# A helical minibinder on the surface of a YbaK-family protein

The binder covers a patch of a bacterial YbaK/aminoacyl-tRNA synthetase-associated domain-containing protein where β-strands, loops and short helices meet. Methionines lie exposed on the strands, with lysines and arginines nearby and the start of a helix at one edge. The binder, 88 residues long, meets this surface mainly with its first two helices.

Target sequence: MIPEKVRRILTENGLVALEFAPGSTPTSETAAQQIGVQVGQIAKSMVLKAKTGCYYLVICPGDLRICNKKAKKIIGSRVRMAQASETQQVTGFKPGGVCPFGVDNLDILIDERLAQYQTIYPAAGTDASGVAVTFSQLQTITAARVVDIMLEDR

Starting binder sequence: GEEEEIERAIEIEVEYAKYLLVDAGLEDFLESHIEWVDEEPGDNEELKEIRERLKRLRAFVREYGETEEGKRLAMRLFRRYVEAVARQ

Folding the sequences together gives this model.
């Protein structure tokens, strides 16, 4: 069930959530298959904790991994992936359902590679939901800072 | 009670790790936590134990994490790690 805070934001922006059968989209790959898109179009949300005590939500392609060296330079501090309890406390979302909508207590970063796609698909606050958006829409809605934070392919 | 709260916290951490493992993210999680612990000042015995548990789990995931059996066993080891941390 999509959280009320997320549903309100989607409605205010003329967006409609895609809802899937429970357990049908446990990975970016399965979500991409259900939607019929490339895995890189899945905009996954990863929460990082910095040594400063601040948290960051990183919106990134579903087929790429965050580069810790780039994250350290961008944030100015060593980071680690947040624990589930930390993520739930700072975002209000349960594990698997983290999305960038309605999060107010952390900085949001979005990886530039998502801009290569006409449409990208963040979650809508559950582990079986998504929403079709453009890069510009998502950036505007979330006020995300555009960064280069992923591990590079050779 | 307090015991129930600890068990719930463990279950939340394990549930999240299942999500990470299926999406090939558990190794990244472990790497970032090892680097984090390596930068903590001091020679606290709890930090030493946490570091060793993380390094063993990382080694196991690297060696066996590509198979379904290896993934299942990795989750059992992760649960034990979380239990140890939660009860300190």
């Amino acid at each position: 069930m999509i959280p009320e805070k997320v549903r309100r934001i989607l409605t205010e922006n003329g967006l409609v959530a895609l809802e899937f059968a429970p357990g049908s989209t446990p990975t970016s790959e399965t979500a991409a298959q259900q939607i019929g898109v490339q895995v890189g179009q899945i905009a996954k949300s990863m929460v990082l904790k910095a040594k400063t005590g601040c948290y960051y939500l990183v919106i990134c392609p579903g087929d790429l991994r965050i580069c810790n060296k780039k994250a350290k330079k961008i944030i100015g501090s060593r980071v680690r992936m947040a624990q589930a309890s930390e993520t739930q406390q700072v975002t209000g979302f349960k594990p698997g359902g983290v999305c960038p909508f309605g999060v107010d207590n952390l900085d949001i970063l979005i990886d530039e590679r998502l801009a290569q796609y006409q449409t990208i698909y963040p979650a809508a606050g559950t582990d079986a939901s998504g929403v079709a958006v453009t890069f510009s829409q998502l950036q505007t809605i979330t006020a995300a800072r555009v960064v280069d934070i992923m591990l590079e392919d050779r | 009670g307090e015991e129930e709260e600890i068990e719930r916290a463990i279950e939340i951490e394990v549930e999240y790790a299942k999500y990470l493992l299926v999406d090939a993210g558990l190794e990244d999680f472990l790497e970032s936590h090892i680097e984090w612990v390596d930068e903590e000042p001091g020679d606290n015995e709890e930090l030493k134990e946490i570091r060793e548990r993380l390094k063993r789990l990382r080694a196991f995931v690297r060696e066996y994490g590509e198979t379904e059996e290896g993934k299942r066993l990795a989750m059992r080891l992760f649960r034990r790690y979380v239990e140890a941390v939660a009860r300190q």

All structures and effects described here come from models, and none has been checked by experiment. Each candidate is compared with the template, the best design up to that point.

## Helices 1 and 2 across the target face

The candidate E13N+L20Y is predicted to bind much more weakly. In the template, binder E13 hydrogen-bonds to S85 and to the backbone of A84 and S85 at the start of a target helix, where exposed amides suit a carboxylate. Binder L20 rests on target M81. The candidate docks differently, with N13 beside target M81 and A82, and Y20 against target N68. Either the shorter, neutral asparagine or the bulkier tyrosine could be responsible.

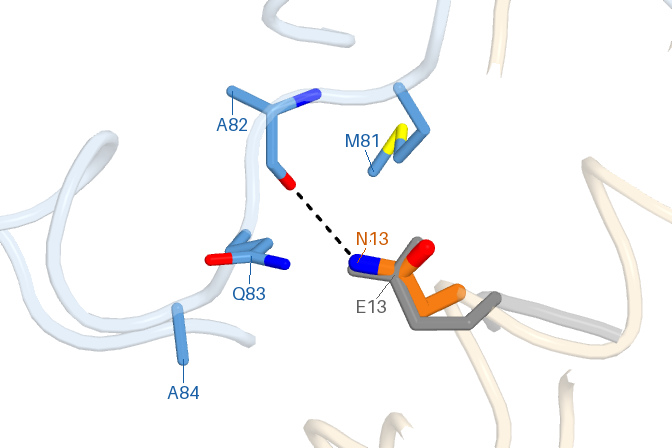
E13N near target M81, A82, Q83 and A84, with the old binder laid onto the new pose; the old side chain is gray, the new one orange and the target's residues blue. Only one of the repeated predictions is pictured each time, with dashes for its possible hydrogen bonds; only those that persist from model to model count as bonds in the text.

D23F reduces predicted binding. Binder D23, on helix 1, touches target T27 and hydrogen-bonds to the backbone of S28. Phenylalanine lies against target S28 and K44, but its ring cannot replace that bond, which probably accounts for the loss.

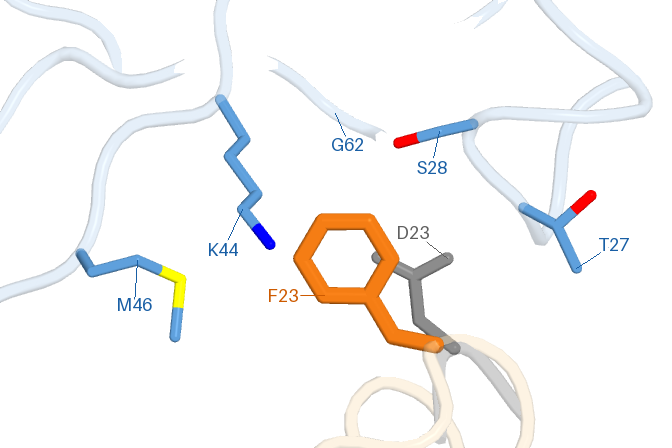
D23F with target T27, S28, K44, M46 and G62.

With F29I+W36D, both in helix 2, predicted binding is sharply reduced. Binder F29 covers target M81 and Q83, while W36 spreads over K49, A50, K51, V79 and R80. The candidate cannot be placed reliably on the target. Removing two aromatic rings plausibly costs too much buried surface, though their shares cannot be separated.

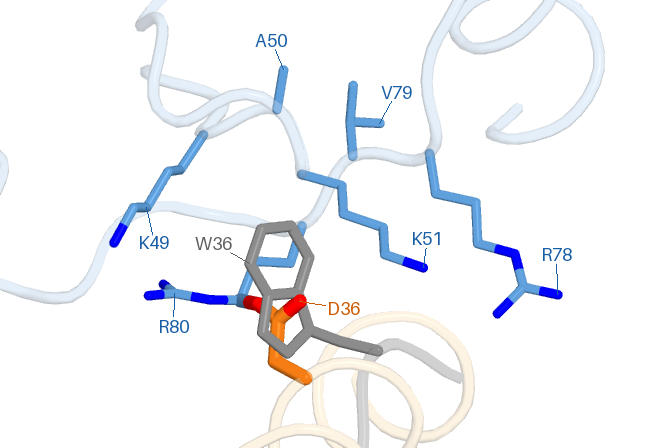
W36D with target K49, A50, K51, R78, V79 and R80.

## Helix 4 and the strand surface

Y81F is predicted to bind far more weakly. Neither tyrosine nor phenylalanine at this helix 4 position touches the target consistently, although a salt bridge from binder E35 to target R78 disappears. Only a hydroxyl has been removed, and the local contacts do not explain so large an effect.

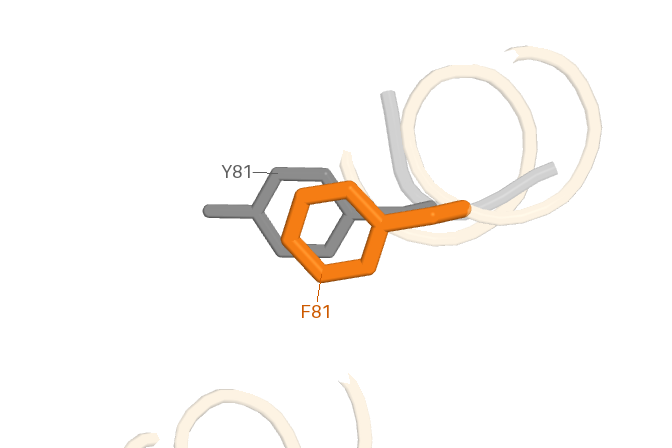
Y81F, with no target residue close enough to be drawn.

A24Y improves predicted binding and becomes the template. The helix 1 alanine makes no lasting contact, whereas tyrosine reaches target M46, L48, I66 and M81, a nonpolar cluster well suited to a broad ring. The binder shifts, giving up contacts with target A84, G96 and T27 through I12, Y19 and V22, while binder D23 gains a salt bridge to target K44 and touches M46. Covering the cluster seems to outweigh those losses.

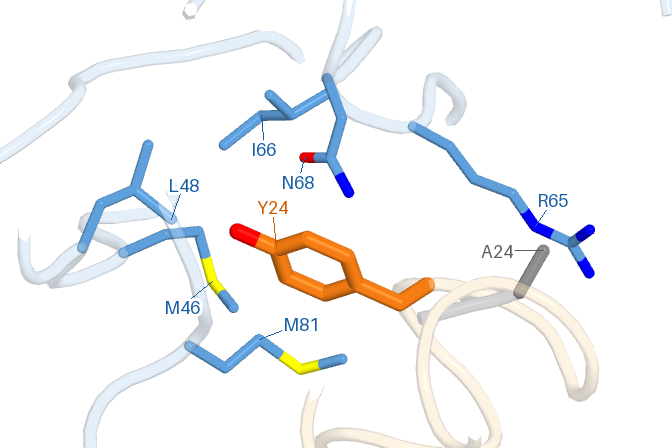
A24Y among target M46, L48, I66, N68 and M81, with the old binder laid onto the new pose.

On this template, L20Y+D23F is predicted to bind more weakly. Binder Y20 keeps the leucine's contact with target M81, adds M46 and V47, and hydrogen-bonds to the V47 backbone. F23 stays against target K44 and M46 and makes a main-chain bond to I66, but the salt bridge is gone, as is a contact between binder Y81 and target Q83. Since D23F also fares worse alone in the earlier pose, the missing carboxylate is a reasonable suspect.

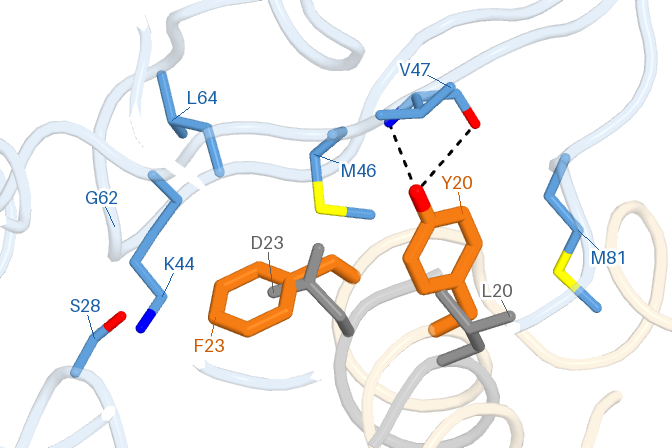
L20Y+D23F with target K44, M46, V47 and M81.

## Around target Q83 and A84

Predicted binding falls steeply with Y16R+E66V. In the template, the Y16 ring on helix 1 lies across target Q83, A84 and P95, and E66, in a binder loop, pairs with target R65. No dependable complex emerges for the candidate. Arginine may be a poor substitute for a flat ring against proline, and valine cannot form the salt bridge, so either could matter.

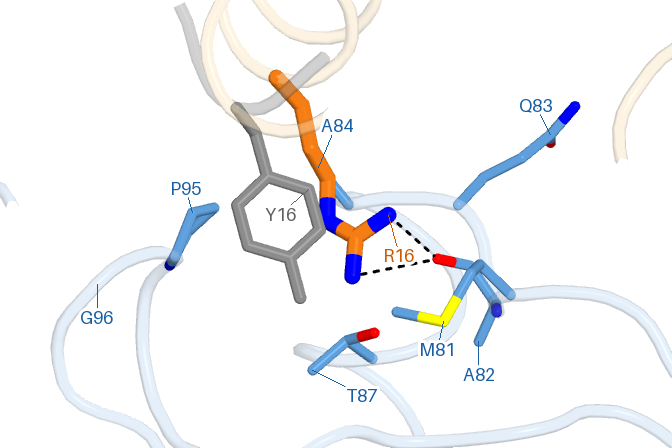
Y16R with target Q83, A84, T87 and P95.

E13Q+Y16N is likewise predicted to bind much more weakly. The mutations remove the charge that binder E13 presents to target A84 and S85, along with the ring that Y16 lays on P95. The model cannot settle on a placement, so the new contacts are unknown. Weakening two neighbouring anchors at once is a likely cause.

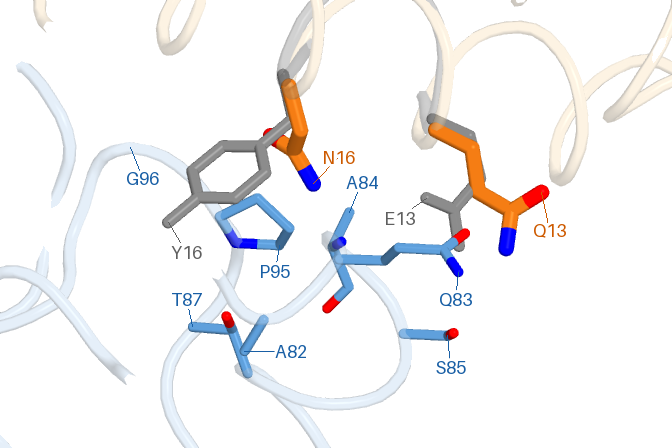
E13Q+Y16N near target Q83, A84, S85 and P95, with the variant laid onto the earlier design's pose.

L20Q+V82R is predicted to bind more tightly, and both mutations are carried forward. Binder Q20 preserves the contact with target M81, while its amide adds a hydrogen bond to the A82 backbone. On helix 4, valine has no persistent partner, but the longer R82 hydrogen-bonds to target Q83. Each adds a polar link, and the gain cannot be assigned to one alone.

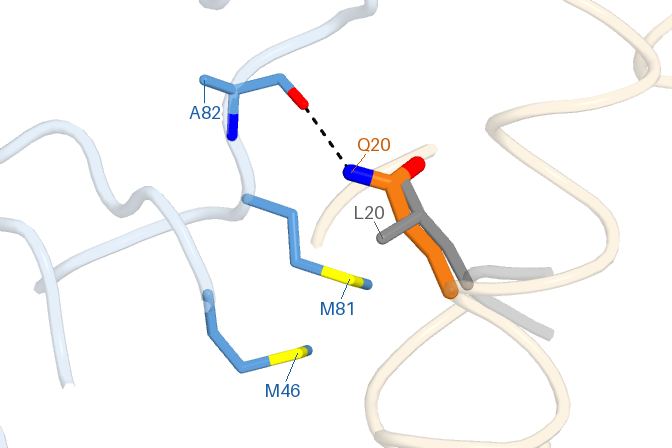
L20Q with target M46, M81 and A82.

## Helix 2 along target M81

F29L+R82M greatly reduces predicted binding. Binder F29 sits against target M81, which leucine only grazes, and methionine at 82 brushes target Q83 without the arginine's hydrogen bond. The binder shifts and picks up some main-chain bonds, but Y16 loses target T87 and Y19 loses P26. The two loosened contacts may together let it slip.

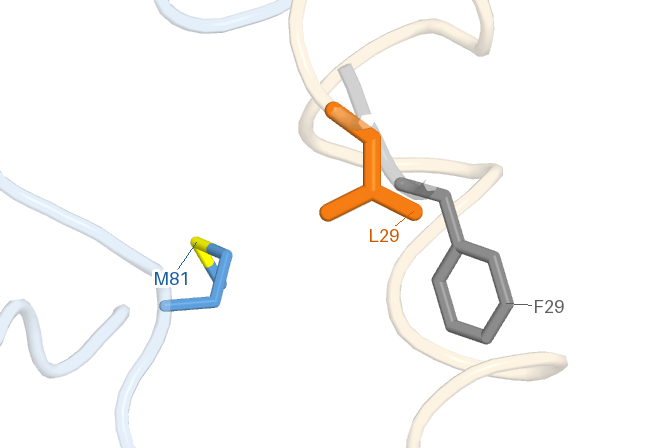
F29L beside target M81.

D28S+W36M improves predicted binding and gives the next template. Binder D28 hydrogen-bonds to target N68; serine hardly reaches it, and binder E31 now makes a bond there instead. W36 by this stage lies along target R80, M81 and Q83, and methionine retains all three contacts, losing a hydrogen bond to the M81 backbone. Binder E13 also gains contact with target Q83. A flexible methionine may fit this stretch more easily, but the contacts give no clear reason for the gain, and neither mutation is tried alone.

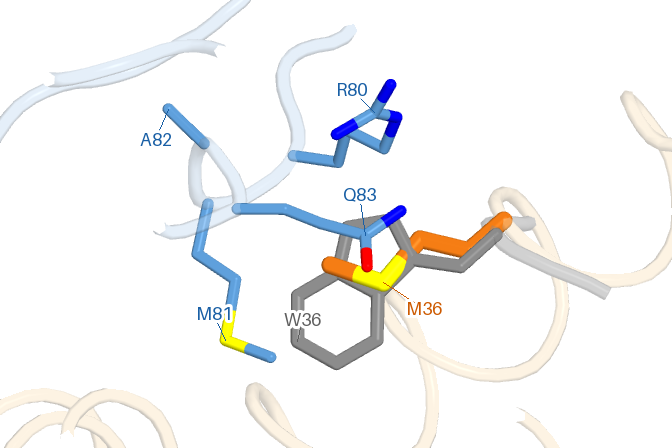
W36M with target R80, M81, A82 and Q83.

## Between target M46 and N68

Y24E leaves predicted binding essentially unchanged, so the template keeps its tyrosine. Binder Y24 covers target M46, L48 and M81 and hydrogen-bonds to N68. Glutamate still touches M46 and M81, meets R65 and I66, bonds to the I66 backbone and forms a salt bridge with K44. Meanwhile binder D23 loses its own bridge to K44, and F29 leaves target M81. This looks like an even trade, suggesting that position 24 can work without a ring.

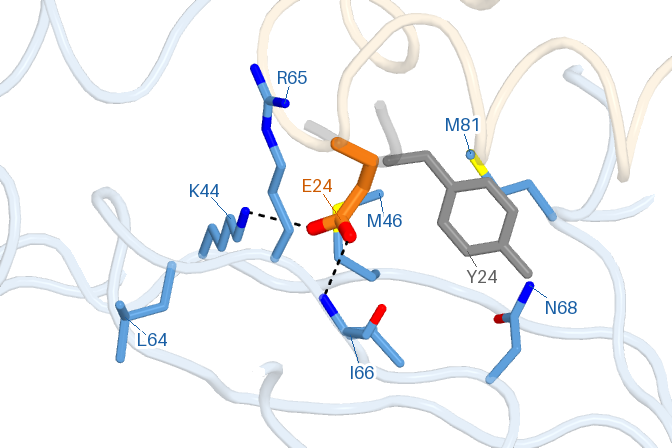
Y24E with target K44, M46, R65, I66, N68 and M81.

Y24E+S28G is predicted to bind far more weakly. The binder adopts another pose: E24 leaves the methionines for target N68 and R78, and G28 makes a backbone bond to R78. Because Y24E alone is neutral, the glycine is implicated, at least alongside E24. Serine scarcely contacts the target, so glycine's tendency to loosen helices is a plausible explanation.

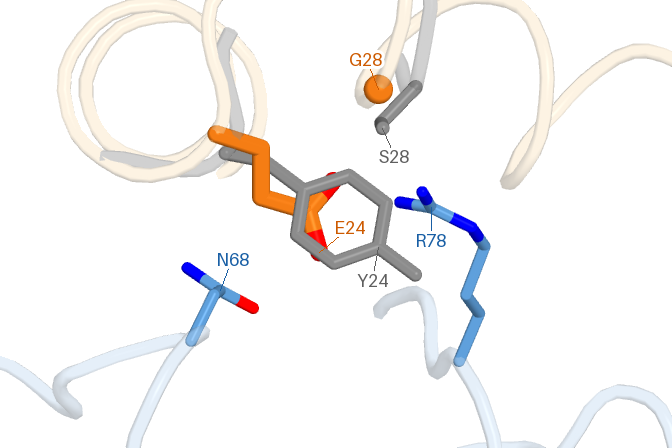
Y24E+S28G with target N68 and R78, with the old binder laid onto the new pose.

## The edge from target P95 to S85

Predicted binding is reduced by Y16I+V22Y. Binder Y16 now contacts target Q83, A84, T87 and P95 and hydrogen-bonds to T87; isoleucine keeps only A84 and P95. Y22 preserves the valine's backbone bond to target R65, reaches T27 and hydrogen-bonds to E29. These additions apparently fail to offset the smaller footprint at 16 and lost contacts of binder E13 and D23, although the two mutations are not separated.

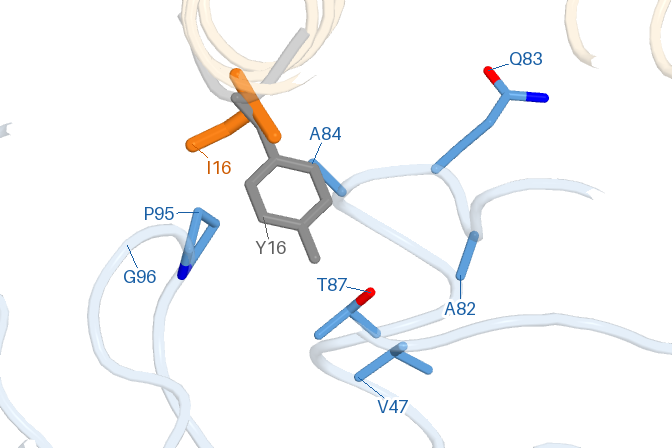
Y16I with target Q83, A84, T87 and P95.

E13I+F78E is predicted to bind much more weakly. Isoleucine cannot make the side-chain hydrogen bonds from binder E13 to target A84 and S85. Binder F78, on helix 4, only skims target Q83, but a charge there could disturb the binder's own packing. The candidate yields no trustworthy pose, and either mutation may contribute.

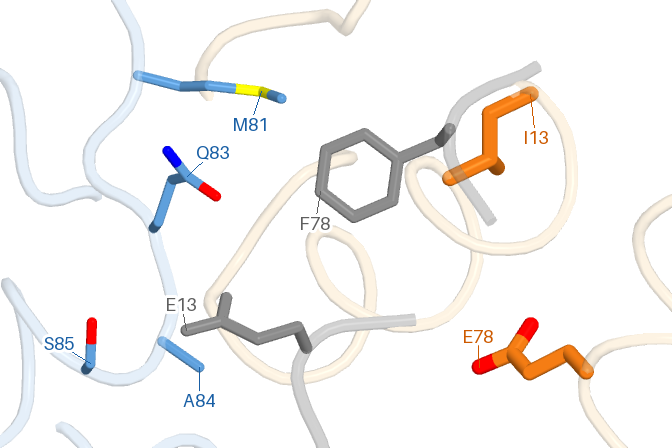
E13I+F78E near target M81, Q83, A84 and S85, with the variant laid onto the earlier design's pose.

## What this surface asks of a binder

The best design carries L20Q+A24Y+D28S+W36M+V82R. It is predicted to bind much more tightly than the starting binder, with a confidently modelled interface.

Final binder sequence: GEEEEIERAIEIEVEYAKYQLVDYGLESFLESHIEMVDEEPGDNEELKEIRERLKRLRAFVREYGETEEGKRLAMRLFRRYREAVARQ

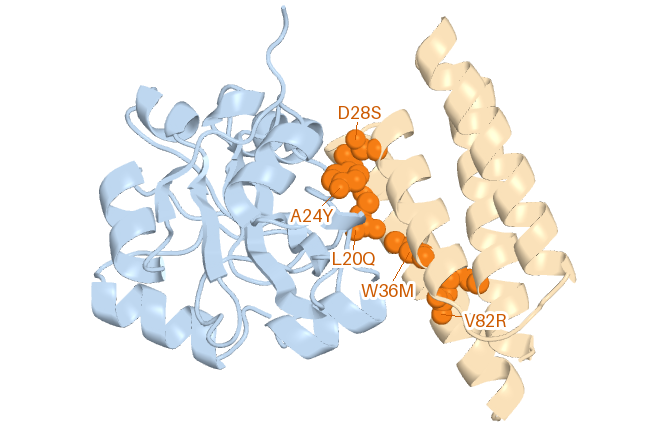
The whole final complex, with the target pale blue, the binder pale orange and the side chains that differ from the start as orange spheres.

The predictions favor a binder that surrounds target M81 and the neighbouring M46 and L48. Binder position 24 needs more reach than alanine offers, and tyrosine and glutamate serve about equally. F29 and M36 add nonpolar cover, while Q20 combines contact with M81 and a bond to the A82 backbone.

Around that centre, the models favor specific polar partners: binder E13 at target A84 and S85, Y16 over P95 and bonded to T87, D23 at K44, and Y81 and R82 at Q83. Binder E35, E39 and E66 pair with target R78, R80 and R65. Support for E13, Y16, F29 and R82 comes from paired mutations, so their individual weights remain uncertain.

The changes to avoid, on these predictions, are replacing E13 or Y16, shrinking F29, putting phenylalanine at 23 or 81, and introducing glycine at 28 alongside E24. Extra aromatic bulk is favored at 24, where it covers the nonpolar cluster, but no candidate with a new ring at 20, 22 or 23 improves predicted binding.